Student: Here is the target, a bacterial DUF1428 domain-containing protein: MAYYDFAVIPVRTSNLAAYRKMVKQGAAAWKRCGALEYVEAIGDGLTPGKRTSFPRSVKAKPDETVGVALLKFKNKAARNKAWKLIMKDPFMNQFDGKTMPFDGKRMFFGGFKPIGGF

And the starting minibinder: SESQKMIKKIQKMLDKGEYETKKEQKKLRKIALDAIDYIEKHGTEKELDELFSLIIPEYYAVVVGYVNNQ

How does it sit?

Tutor: The binder's third helix lays Phe52, Ile56, Tyr59, Tyr60, Val63, Val64 and Val67 along a largely hydrophobic surface that includes the target's Ile9, Met22, Trp30, Trp83 and Phe95. Its second helix runs beside the target's Lys84 and Met87, with binder Asp37 and Glu40 forming salt bridges to that lysine. The structures and binding effects we discuss, however believable, are all computed rather than measured.

Student: Each round alters the parent, the best design so far. What comes of the binder changes Val64→Tyr/Val67→Glu?

Tutor: The pair is predicted to diminish binding. Tyr64 keeps valine's contacts with the target's Ile9 and Phe102, reaches its Tyr19 and Met22, and hydrogen-bonds to its Glu40. But Glu67 merely grazes target Asn15, whereas Val67 made a backbone hydrogen bond there and nestled against target Ala18, Tyr19 and Met22. This round alone cannot separate their effects.

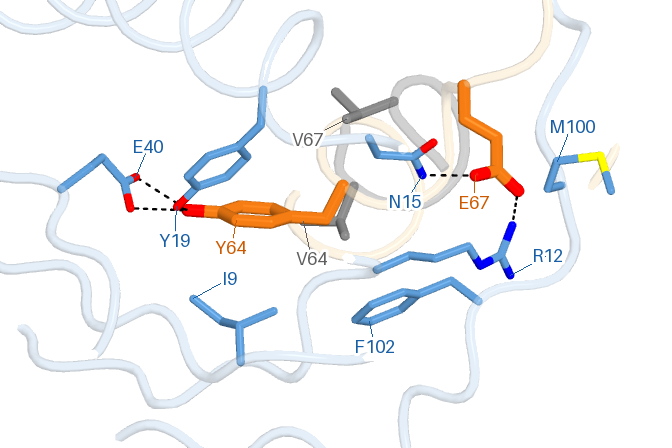
Val64→Tyr/Val67→Glu near target Ile9, Asn15, Tyr19 and Glu40, with old side chains gray, new ones orange and target residues blue. These views use one predicted model apiece and draw its polar contacts as dashes; only those that persist from model to model count as bonds in the text.

Student: What about Leu33→Met?

Tutor: The calculation disfavors it. Both side chains, on the second helix, lie against the target's Lys84, Met87 and Lys88, so the contacts don't explain the loss.

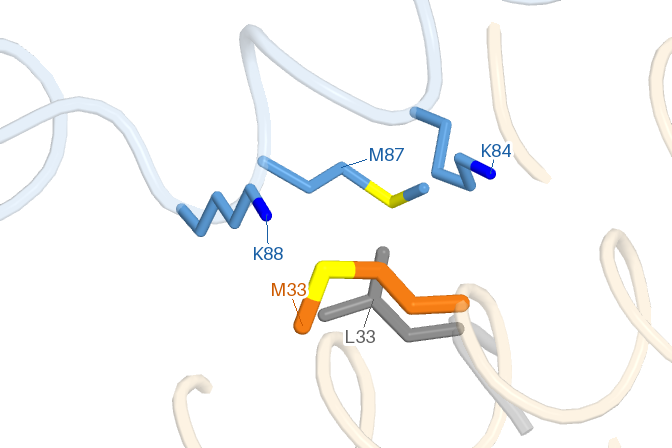
Leu33→Met beside target Lys84, Met87 and Lys88.

Student: And Gln70→Glu, at the binder's tip?

Tutor: That is expected to reduce affinity. Glutamine rests on the target's Ala18, while glutamate finds no lasting partner. A charged group may prefer water to that small nonpolar patch.

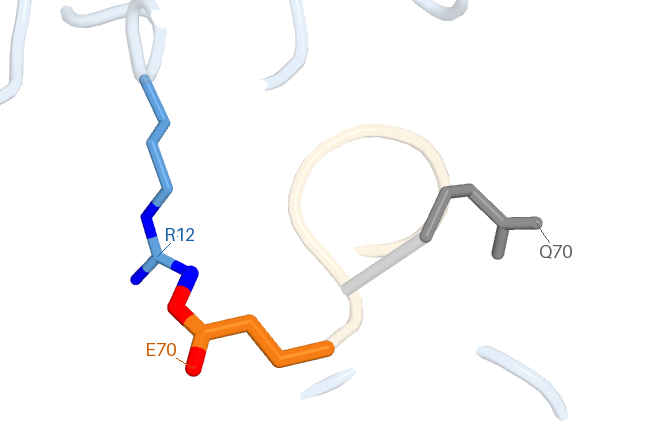
Gln70→Glu near target Arg12, with the old binder overlaid on the new pose.

Student: How does Ala32→Val/Val67→Gln fare?

Tutor: It is disfavored by the calculation. Binder position 32 only brushes target Met87 either way. Gln67 gives up valine's contacts and just skims target Gly97 and Lys98, while binder Tyr60 and Val64 lose some packing. I suspect the polar residue at 67, though two things changed.

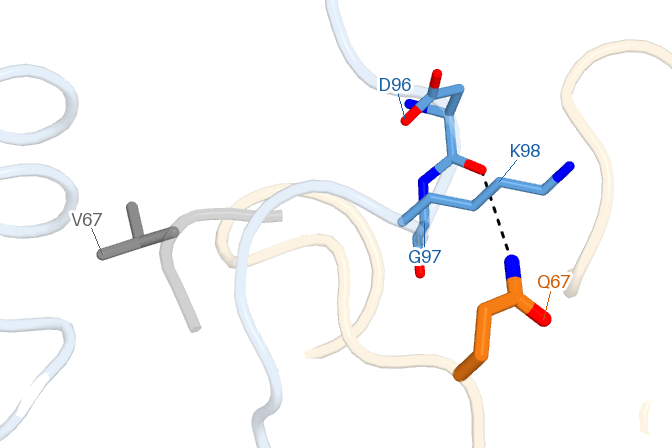
Val67→Gln near target Asp96, Gly97 and Lys98, with the old binder overlaid on the new pose.

Student: What does Ile55→Asp do?

Tutor: It is predicted to diminish binding sharply. Ile55, on the third helix, has only a glancing contact with target Met87, yet the variant cannot be placed reliably on the target. Perhaps isoleucine supports the binder's own fold, which a charge could unsettle.

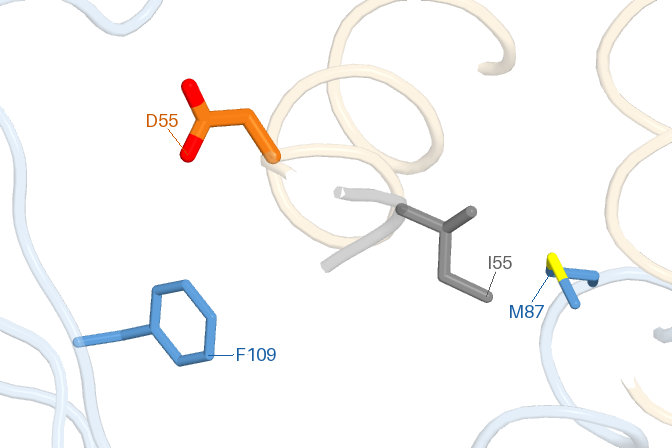
Ile55→Asp near target Met87 and Phe109, with the variant overlaid on the earlier design's pose.

Student: And Glu40→Asp/Ile55→Phe?

Tutor: Affinity is expected to be greatly reduced, and no trustworthy pose emerges. The shorter aspartate might miss the salt bridge that binder Glu40 makes with target Lys84, or phenylalanine might crowd position 55. Either or both could be responsible.

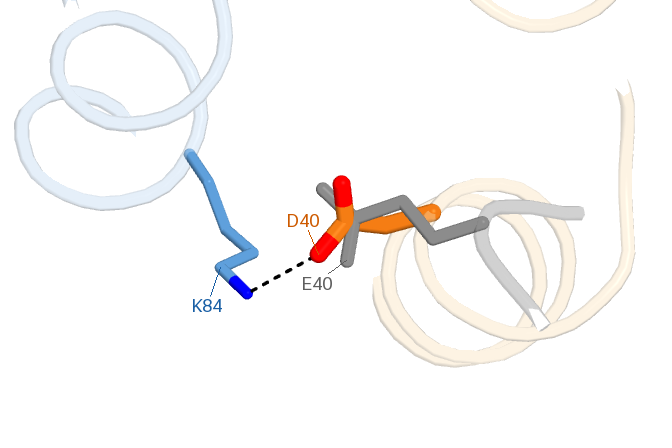
Glu40→Asp beside target Lys84.

Student: What happens with Phe52→Leu?

Tutor: Binding is predicted to diminish. The binder's phenylalanine lies against target Asn80 and Trp83, and leucine keeps only Asn80. Binder Leu48 and Tyr59 pick up contacts, but these apparently cannot replace a broad ring against tryptophan.

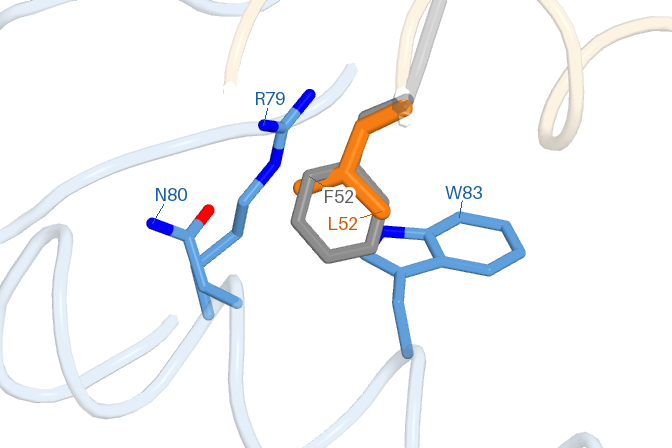
Phe52→Leu among target Arg79, Asn80 and Trp83.

Student: What about Gln25→Ile on the second helix?

Tutor: Predicted binding is essentially unchanged, so the parent stays. Glutamine hydrogen-bonds to target Thr99 and the backbone of Gly97, while isoleucine hardly reaches that loop, and some third-helix packing goes too. Those bonds may be worth little, since water can supply similar ones.

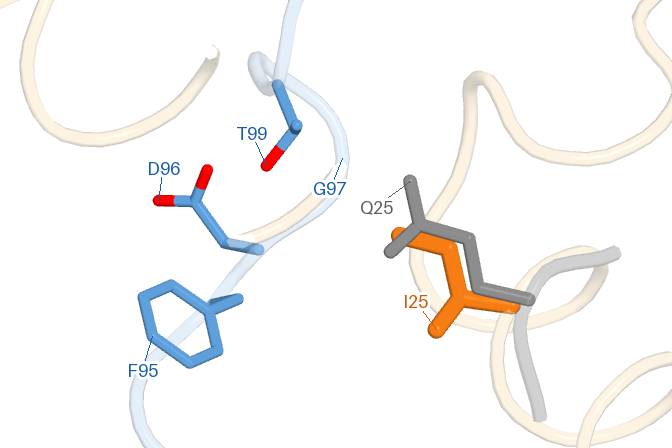
Gln25→Ile beside target Phe95, Asp96, Gly97 and Thr99.

Student: How about Phe52→Ile?

Tutor: The calculation strongly disfavors it. Isoleucine touches target Arg79 and Trp83 instead of Asn80 and Trp83, and binder Tyr60 loses Trp83, though other residues gain contacts. Merely touching the tryptophan is evidently not enough. Both replacements lack the aromatic ring, and isoleucine's branching near the backbone may also suit the helix less well than leucine's shape.

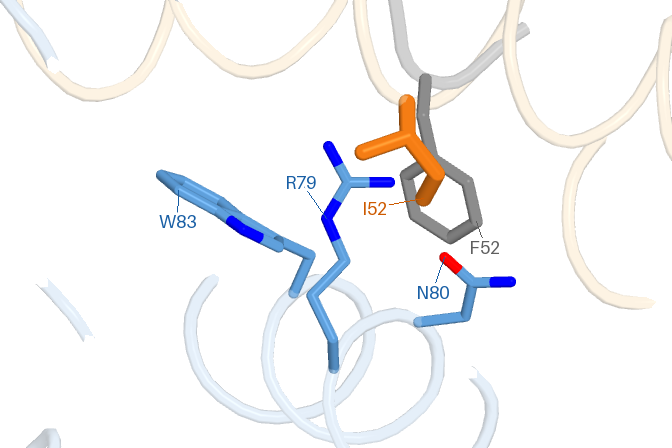
Phe52→Ile among target Arg79, Asn80 and Trp83.

Student: And Val64→Tyr by itself?

Tutor: This is predicted to boost binding, and it becomes the parent. Besides the target's Ile9 and Phe102, the ring reaches its Tyr19 and Met22, and the hydroxyl hydrogen-bonds to its Glu40. Tyrosine seems to fill space that valine left empty, outweighing binder Gln25's lost bond to target Gly97. This also points to Glu67 as the liability in the first round.

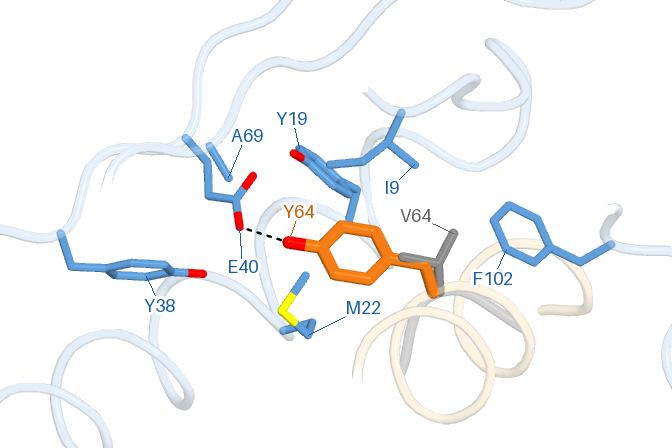
Val64→Tyr among target Ile9, Tyr19, Met22, Glu40 and Phe102.

Student: What does Pro57→Asp do to that parent?

Tutor: It is expected to enhance affinity and is carried forward. Both residues contact target Phe109, so the benefit may come from freeing the third helix of a proline, which cannot donate a backbone hydrogen bond. Binder Gln25 and Arg29 gain bonds to the backbone of target Phe95 and Met92, respectively, and binder Ile55 meets target Trp83. In exchange, binder Leu33 loses packing and binder Glu40 its salt bridge.

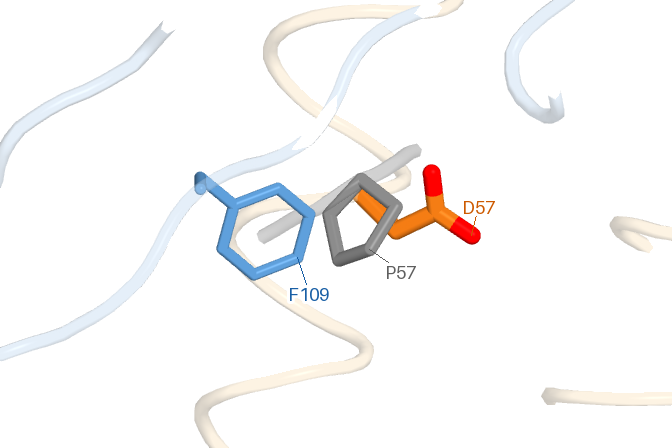
Pro57→Asp beside target Phe109.

Student: What about Leu51→Ile/Glu58→Tyr?

Tutor: The calculation favors the pair, making it the new parent. Binder position 51 has no persistent target contact before or after. At 58, both residues lie on target Met87, whose nonpolar side chain plausibly suits a ring better than a carboxylate, though neither change is tested alone. Binder Glu20 gains a backbone hydrogen bond with target Gly97 and Leu33 recovers its packing, while binder Arg29, Val62 and Asn69 give up some contacts.

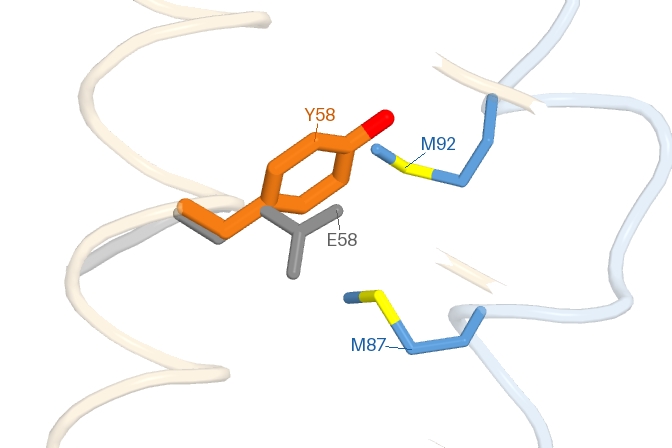
Glu58→Tyr near target Met87 and Met92.

Student: How does Arg29→Phe turn out?

Tutor: Affinity is expected to be reduced. In the parent, this arginine lies along target Met87 and Met92 and hydrogen-bonds to Asn93 and the Met87 backbone. Phenylalanine touches target Met87 and Lys88 but cannot make those bonds, and binder Leu33 and Tyr60 each lose packing. The site seems to want a long side chain with a polar tip.

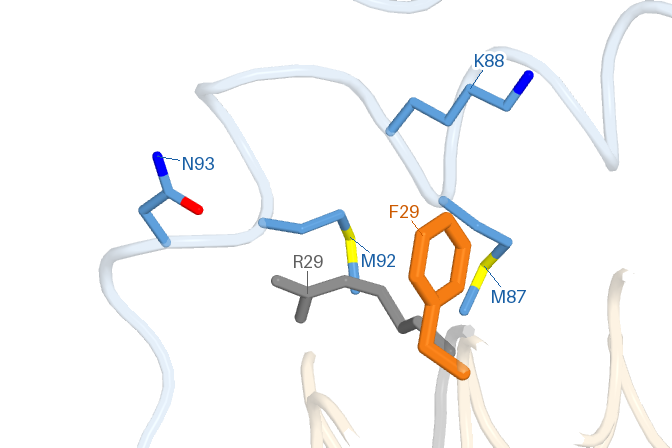
Arg29→Phe among target Met87, Lys88, Met92 and Asn93.

Student: And the binder changes Tyr19→Arg/Ile55→Phe?

Tutor: Together they are predicted to diminish binding. The binder's Tyr19, in a loop, rests on target Met100, a contact arginine fails to hold. Phe55 meets target Met87 just as isoleucine does, while binder Leu33 loses that methionine and Tyr66 loses target Asp96. Both designs with Phe55 fall behind, but each carries a second change, so the blame stays uncertain.

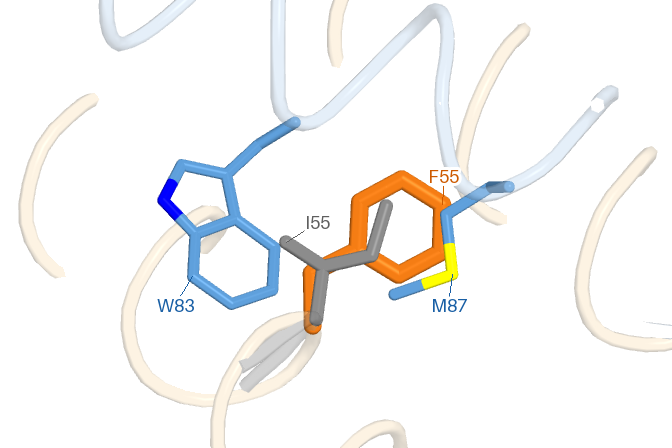
Ile55→Phe near target Trp83 and Met87.

Student: What about reversing a charge with Glu20→Lys?

Tutor: The calculation is about neutral on it, and the parent stays. Lysine loses glutamate's packing against target Gly97 but keeps the hydrogen bond to it. That bond joins two backbones, which probably explains why the side chain matters so little.

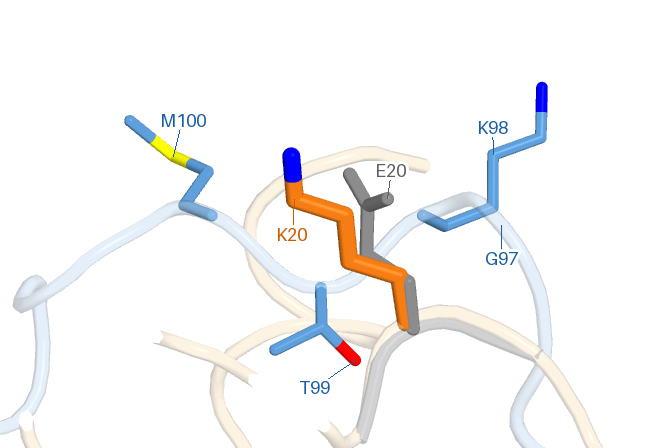
Glu20→Lys beside target Gly97, Lys98, Thr99 and Met100.

Student: What comes of Arg29→Tyr/Val62→Tyr?

Tutor: That combination is expected to reduce affinity. Val62 touches target Phe95, and Tyr62 adds Met92, Gly97 and a bond to the Phe95 backbone. However, Tyr29 keeps only target Met87, and binder Glu20 and Gln25 lose their bonds to the target's loop. Losing arginine could explain the result, as with Phe29, but Tyr62 might also disturb that loop.

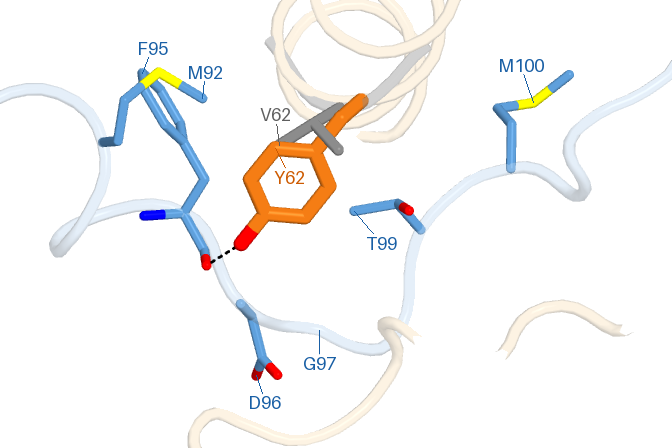
Val62→Tyr near target Met92, Phe95, Asp96 and Gly97.

Student: Which design comes out best overall?

Tutor: The one carrying Leu51→Ile/Pro57→Asp/Glu58→Tyr/Val64→Tyr. It is predicted to bind far better than the start, with a confidently modelled interface.

Its sequence is: SESQKMIKKIQKMLDKGEYETKKEQKKLRKIALDAIDYIEKHGTEKELDEIFSLIIDYYYAVVYGYVNNQ

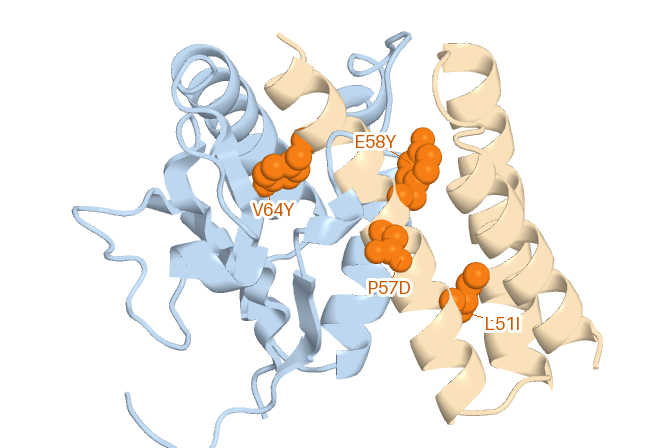
The whole final complex, with the target pale blue, the binder pale orange and side chains that differ from the start as orange spheres.

Student: So what does this target want from a binder?

Tutor: The predictions favor a helix with a nonpolar, aromatic-rich face. Binder Phe52 covers target Trp83, Val67 sits against target Ala18, Tyr19 and Met22, and Tyr64 combines packing with a hydrogen bond to target Glu40. Binder Ile56, Tyr59, Tyr60 and Val63 also carry that face, though they are never varied. Aspartate is preferred to proline at 57, and Tyr58 is favored in company with Ile51.

Alongside, the predictions favor binder Leu33 against target Met87, Arg29 for its hydrogen bonds and Gln70 at the tip. Acidic binder residues at 37, 40 and 49 pair with the target's Lys84 and Lys76, while positions 20 and 25 tolerate the replacements tried. The calculations argue against aliphatic residues at 52, a negative charge at 55 or 70, polar side chains at 67 and aromatic rings at 29.